# Mutations in a minibinder against a co-chaperone DjlA N-terminal domain-containing protein

The target was a co-chaperone DjlA N-terminal domain-containing protein from Kordiimonadales.

Target sequence: MSLSVVEDATLKTLAVMTHADTNIRQVEVEKVQEIMKEELGVEVTSAEVRVAARYEFIEDRAIGKFLKSVVKKLSDDDKRLIMRSLIKVVKADDRTAEGEGQMFNEVAAALGLTPADIISL

Starting binder sequence: NEMSLLKLAFIGMYLGAKSPEEFVERFKKKHGDFLKNNPELKKYLEENPDEVWEMAKKLRKLFQ

Predicted structure:
């Protein structure tokens, strides 16, 4: 089963956010799977999550660069879905507020979202 | 700029401040090293405390 553009972008964004400084743990994989099912109705395997988490190491190590490359294929509703999904990961995450703030801001900027767009999610 | 606003508001959204002055005080206490390493963000926070505090409150509501 292949993922749509928004499903792929969402998976990569969530996996990279939860995995930012170590190999992704099983509890983090399970959280990404849960959110993908909740937001998109898609079941992704643990292997798919783990591959997505390594994307930055293979694809120039920048989630923002990836998102900029696909943003024209994403609707406004797609961008809102990505951000709502990301919020769910951040709520479950144990990263520092500074690191999470940098990543959240990088994703929002890559999607072309303003602070006003963010608070209206 | 808007990205400084969003980043500062995100980092500070759980500080629990009741005024913009208290927000800056608590932000500096908890995140002082971060501000020292990011002087343009420190400047933005000091020059726009009302704006950052109000955005932080809105973000907190979104994350609750």

All structures were computational models of the binder with its target, and the binding outcomes were predicted from them rather than measured.

## E2D and L62F

The first variant shortened binder E2, which lay in helix 1 against target T114 and P115, and enlarged binder L62, which met target I87, I118 and L121 from helix 4. It ranked far worse than the starting design, which remained the parent sequence. No reliable binding pose emerged. Phenylalanine may have fitted poorly among those aliphatic side chains, although E2D could also have contributed.

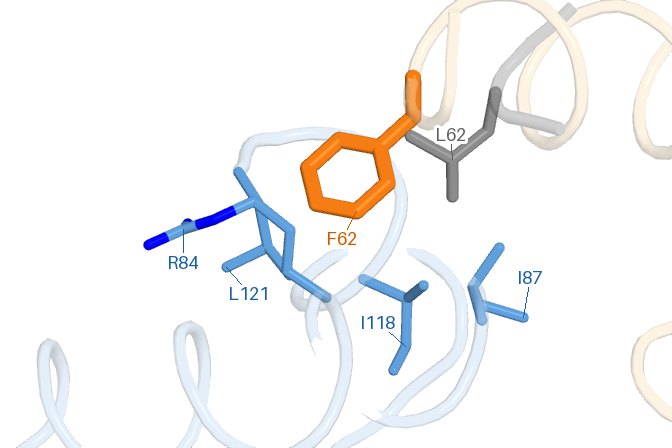
Binder L62F near target R84, I87, I118 and L121, with the old side chain in gray, the new one in orange and target residues in blue. Only one of the repeated predictions is pictured each time, with dashes for its possible hydrogen bonds; the text goes by what most predictions agree on, which may be fewer bonds.

## K58I

Binder K58, in helix 4, rested against target I119. Its mutation to isoleucine was predicted to be severely damaging, and the binder could no longer be placed with confidence. Lysine can lay its long aliphatic stem on a hydrophobic neighbor while its charge stays in water, an arrangement that the short, branched isoleucine probably could not reproduce.

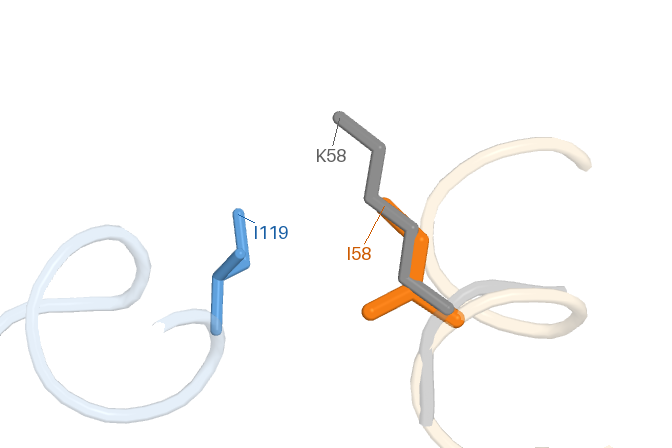
Binder K58I beside target I119.

## F10L

Leucine replaced binder F10, whose ring projected from helix 1 onto target V90, E100, G101 and F104. The variant ranked worse than the parent sequence. L10 still reached G101 and F104 but not V90 or E100, and binder L5 lost contact with target P115. Because glycine has no side chain, G101 likely left a hollow that a broad ring filled better than leucine.

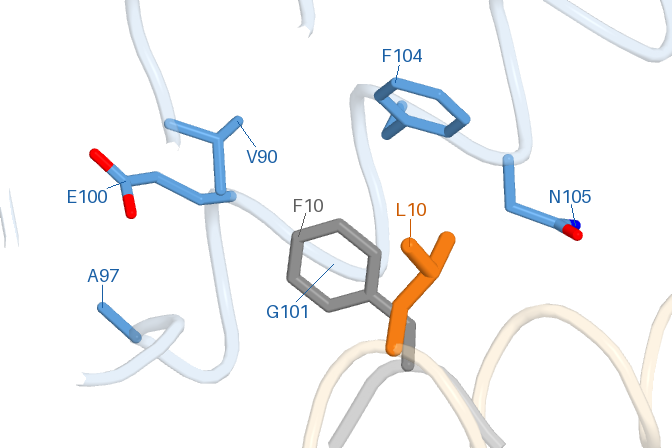
Binder F10L among target V90, E100, G101 and F104.

## M3R and F34R

Arginine was introduced at binder M3, which touched target N105 and A109 from helix 1, and at binder F34, which touched target E98 from helix 2. The pair was predicted to be damaging. R3 only grazed N105, whereas R34 stayed against E98 and formed a salt bridge with it. The new charge pair apparently did not make up for the nonpolar packing given up at one or both sites.

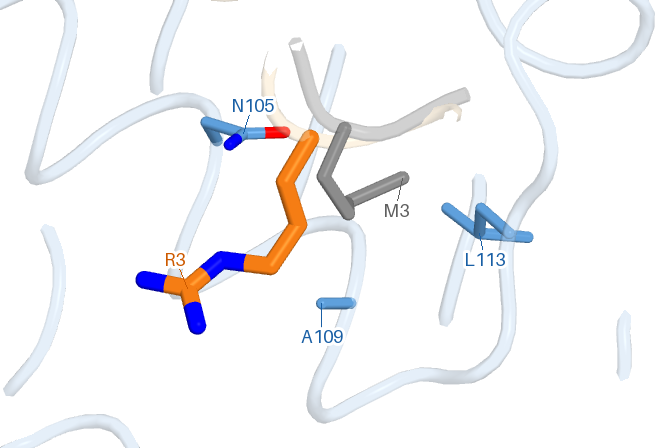
Binder M3R near target N105, A109 and L113.

## K7Q and Q64W

Binder K7 in helix 1, which contacted target Q102 and N105, became glutamine. The binder's terminal Q64, joined to target K91 by a backbone hydrogen bond, became tryptophan. This variant ranked better and became the parent sequence. Q7 retained only N105, and W64 made little contact with K91, so the contacts did not explain the gain, and neither mutation could be credited alone.

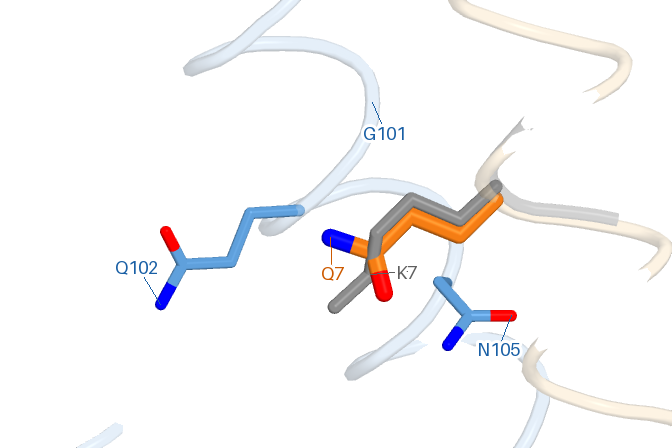
Binder K7Q near target G101, Q102 and N105.

## L6E and L62M

This variant changed binder L6, set against target F104, N105 and I118 from helix 1, and binder L62, then against target I87 and I118. It ranked far below the parent sequence and gave no dependable pose. Burying a glutamate beside F104 and I118 was a plausible cause, since a charge is costly to remove from water, but the effect of L62M was not separated.

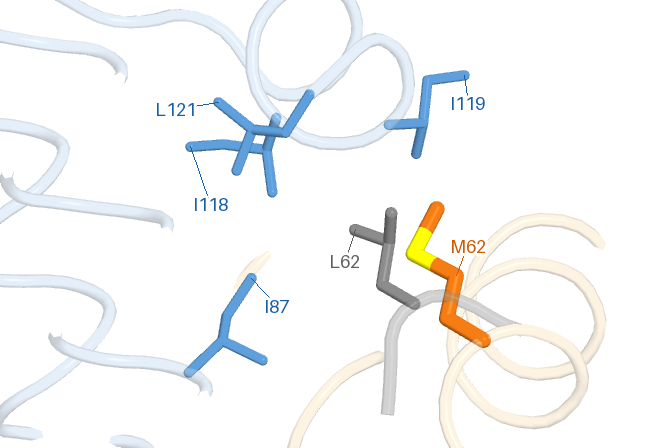
Binder L62M, overlaid on the parent pose, with target I87, I118, I119 and L121.

## K58L and L62F

Both mutations fell in binder helix 4, where K58 adjoined target I119 and L62 adjoined target I87 and I118. Together they were predicted to be strongly damaging, leaving the binder's position uncertain. As with K58I, greater hydrophobicity brought no evident benefit, which suggested that side-chain shape also mattered on this patch. Either mutation could have been responsible.

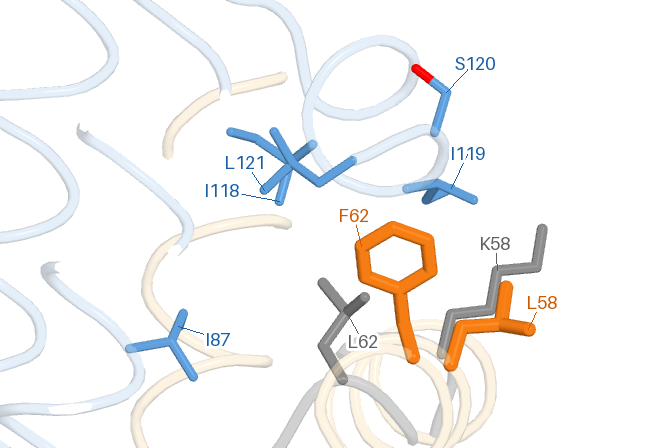
Binder K58L and L62F facing target I87, I118, I119 and L121.

## F10G

Glycine replaced binder F10, removing the ring that covered target V90, E100, G101 and F104. The variant ranked far worse, and its complex could not be modeled reliably. Leucine had preserved part of this packing, whereas glycine offered no side chain and may also have loosened helix 1.

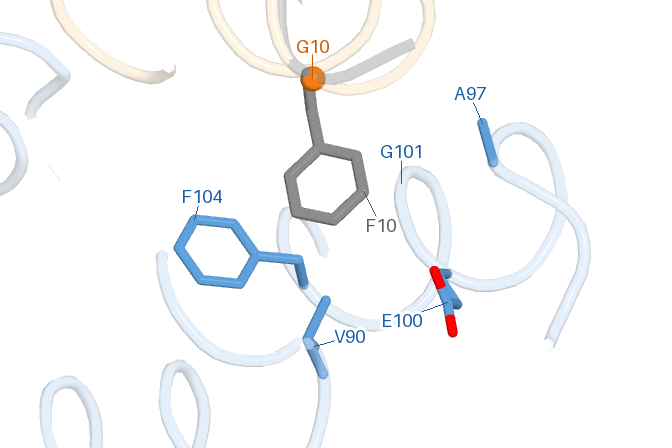
Binder F10G, overlaid on the parent pose, with target V90, E100, G101 and F104.

## L5Y and I11L

In binder helix 1, tyrosine replaced L5, which touched target P115, and leucine replaced I11, which touched target E98. The combination was predicted to be highly damaging. L11 kept E98, but Y5 had no consistent partner. Elsewhere, binder M3 and H31 lost their packing with target N105 and E98, respectively, while binder L62 gained target L121. These scattered changes suggested that the binder had shifted on the target.

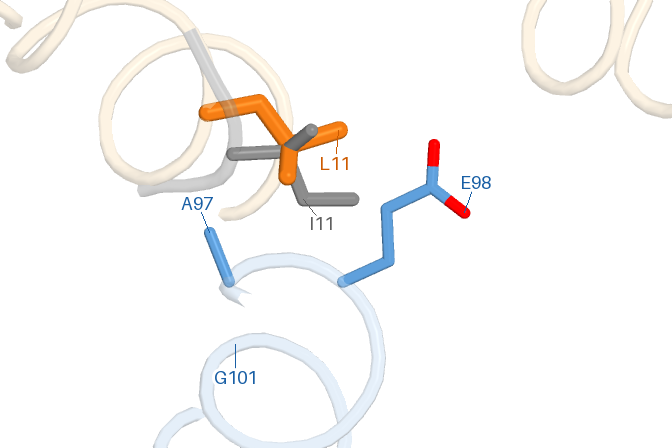
Binder I11L near target A97, E98 and G101.

## Q7F and K28S

Binder Q7, in contact only with target N105, became phenylalanine, and binder K28, a helix 2 residue with no regular target contact, became serine. The pair was predicted to be advantageous and was carried into the parent sequence. F7 lay across target G101, Q102 and N105, with a backbone hydrogen bond to N105, and binder Y14 now reached target A97. S28 remained unengaged. Broader coverage of the target helix by the ring was the likelier explanation, although an indirect effect of K28S was not excluded.

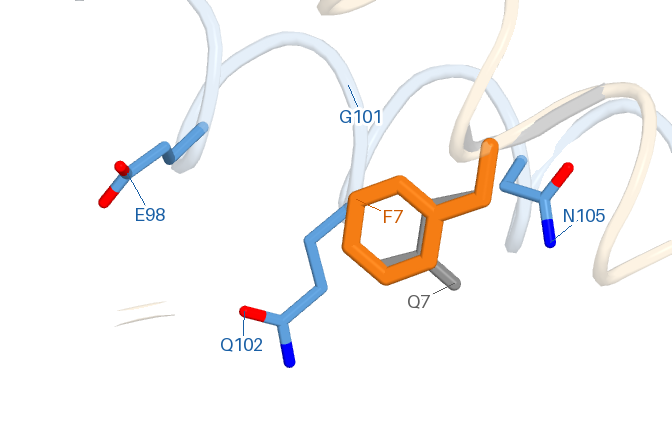
Binder Q7F with target E98, G101, Q102 and N105.

## L6F and I11N

A larger residue replaced binder L6, next to target F104, N105 and I118, and a polar one replaced binder I11, next to target E98. Relative to the new parent sequence, the variant ranked much worse, and no trustworthy pose was obtained. F6 may have crowded F104 and I118, while asparagine, a poor helix former, may have weakened helix 1.

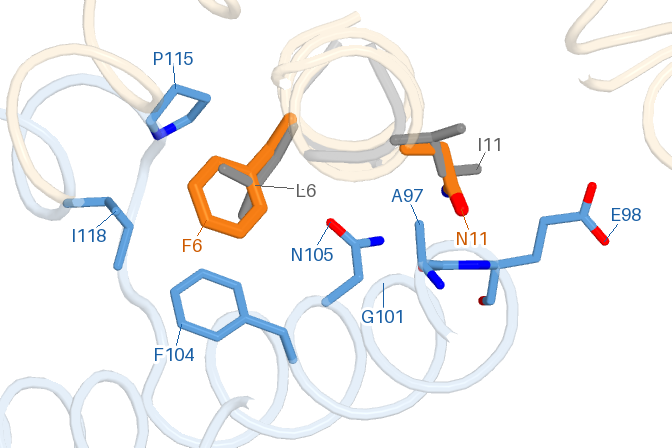
Binder L6F and I11N, overlaid on the parent pose, with target A97, E98, F104, N105 and I118.

## F34I and F63I

Isoleucine was substituted for binder F34, beside target E98, and binder F63, which met target I87, V90 and F104 from helix 4. These mutations were predicted to be severely damaging, and the binding mode was left unresolved. Both positions stayed hydrophobic, so the reach or flat shape of at least one ring probably mattered.

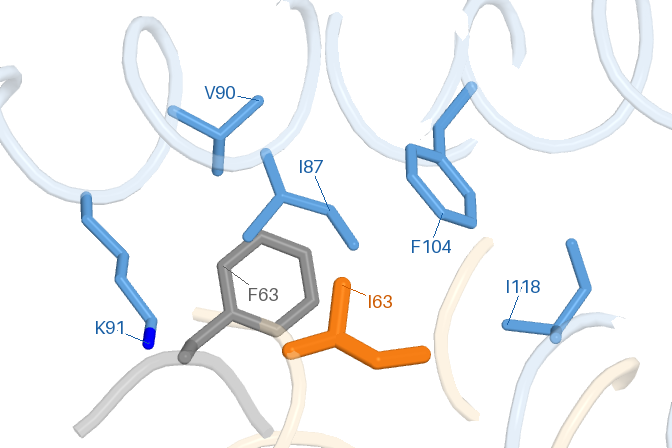
Binder F63I among target I87, V90, K91 and F104.

## E2I and F7Q

Binder E2, adjacent to target T114 and P115, became isoleucine, and binder F7, spanning target G101, Q102 and N105, reverted to glutamine. The result ranked far worse. I2 retained only P115, and Q7 retained only N105, without the backbone hydrogen bond. This was consistent with a useful role for F7, although losing a glutamate, a residue favorable near the start of a helix, may also have been costly.

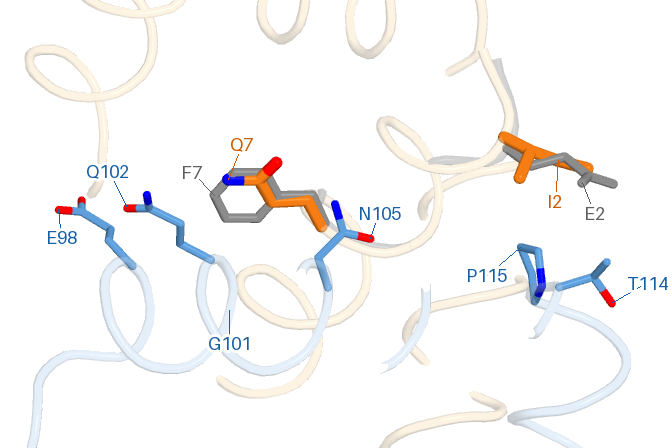
Binder E2I and F7Q with target G101, Q102, N105, T114 and P115.

## F10N and L62P

Asparagine took the place of binder F10, which sat on target V90, E100, G101 and F104, and proline that of binder L62, which sat on target I87, I118 and L121. The predicted effect was very damaging, with no well-defined complex. Either mutation could plausibly have sufficed: asparagine is small and polar for a largely nonpolar site, and proline interrupts helical hydrogen bonding.

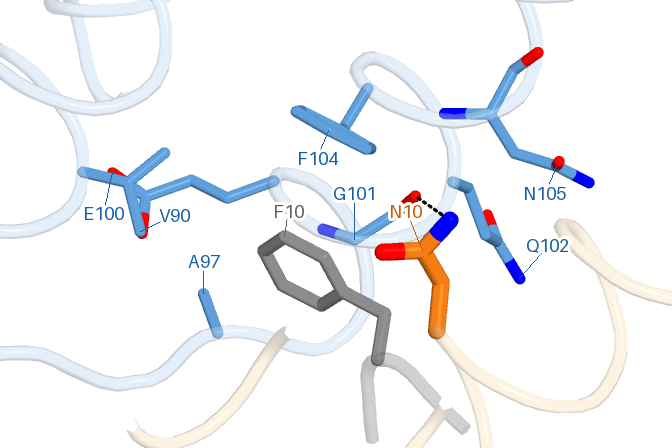
Binder F10N near target V90, E100, G101 and F104.

## F10L and H31F

Binder F10, still against target V90, E100, G101 and F104, again became leucine. Phenylalanine also replaced binder H31 in helix 2, which touched and hydrogen-bonded to target E98. The variant ranked far worse than the parent sequence and lacked a convincing pose. F10L alone had been damaging in an earlier background, and removing a hydrogen-bond partner of E98 may have compounded that loss.

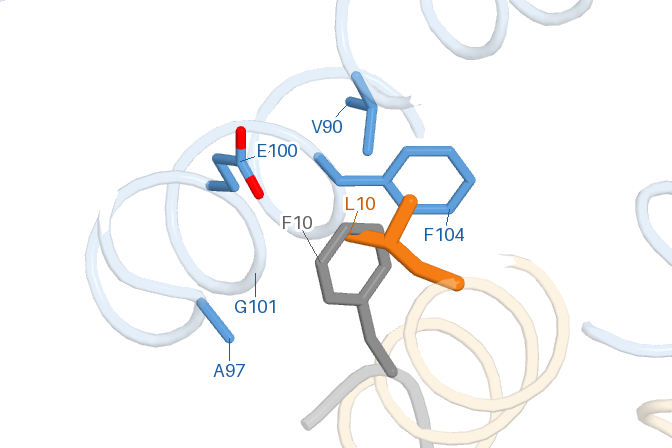
Binder F10L with target V90, A97, E100, G101 and F104.

## S4N

Binder S4, in helix 1, made no persistent contact with the target. Its mutation to asparagine was predicted to be advantageous and was retained. N4 likewise had no lasting target partner, so direct contacts did not account for the improvement.

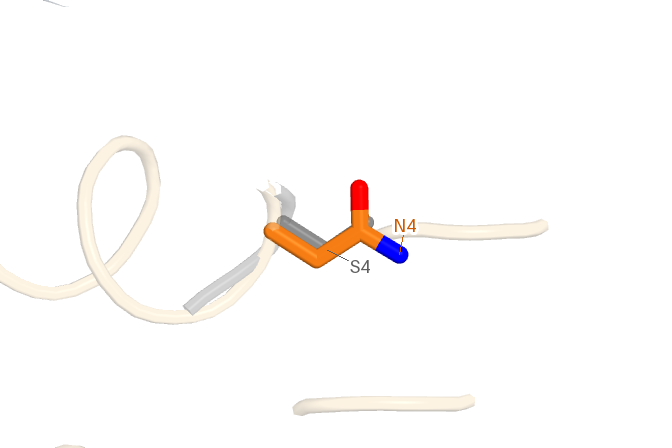
Binder S4N, with no target residue close enough to be drawn.

## Final design and interface preferences

The best design carried S4N, K7F (by way of glutamine), K28S and Q64W. It ranked far better than the starting design, and its interface was predicted with confidence.

Final binder sequence: NEMNLLFLAFIGMYLGAKSPEEFVERFSKKHGDFLKNNPELKKYLEENPDEVWEMAKKLRKLFW

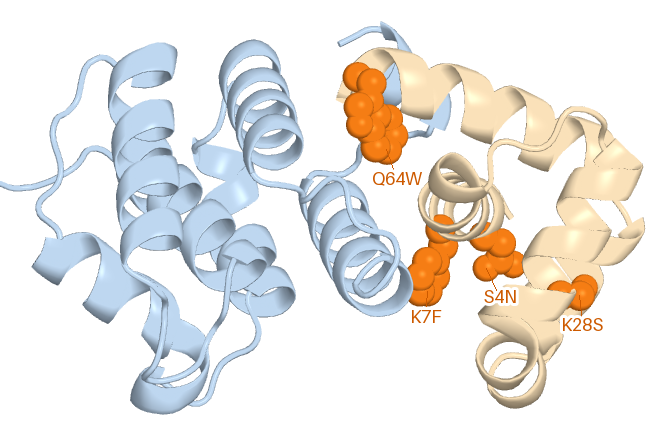
The final complex, with the target in pale blue, the binder in pale orange and side chains that differ from the start as orange spheres.

The predictions favored a binder that covered target I87, V90, G101, F104 and I118 with closely fitting hydrophobic side chains from helices 1 and 4: phenylalanine at binder positions 10 and 63, and leucine at 6 and 62. Phenylalanine at position 7 extended this surface over target Q102 and N105, and lysine at 58 suited target I119. Among these preferences, only those for F10 and K58 were isolated by single mutations.

Around this core in the final model, binder E2, L5 and M55 met target P115, and binder M3 reached target N105, A108 and A109. Target E98 was flanked by binder I11 and F34 and hydrogen-bonded to binder H31. Binder Y14 hydrogen-bonded to the backbone of target K91, and binder K30 formed a salt bridge with target D94, though neither was varied.

The predictions disfavored shrinking binder F10 or making K58 aliphatic. On the weaker evidence of paired mutations, they also disfavored charge at binder positions 3 and 6, aromatic bulk at 5, 6 and 62, proline in helix 4, and loss of the F34 or F63 ring or the H31 hydrogen bond. Every predicted gain left the hydrophobic core intact and came from changes at its rim or away from the interface.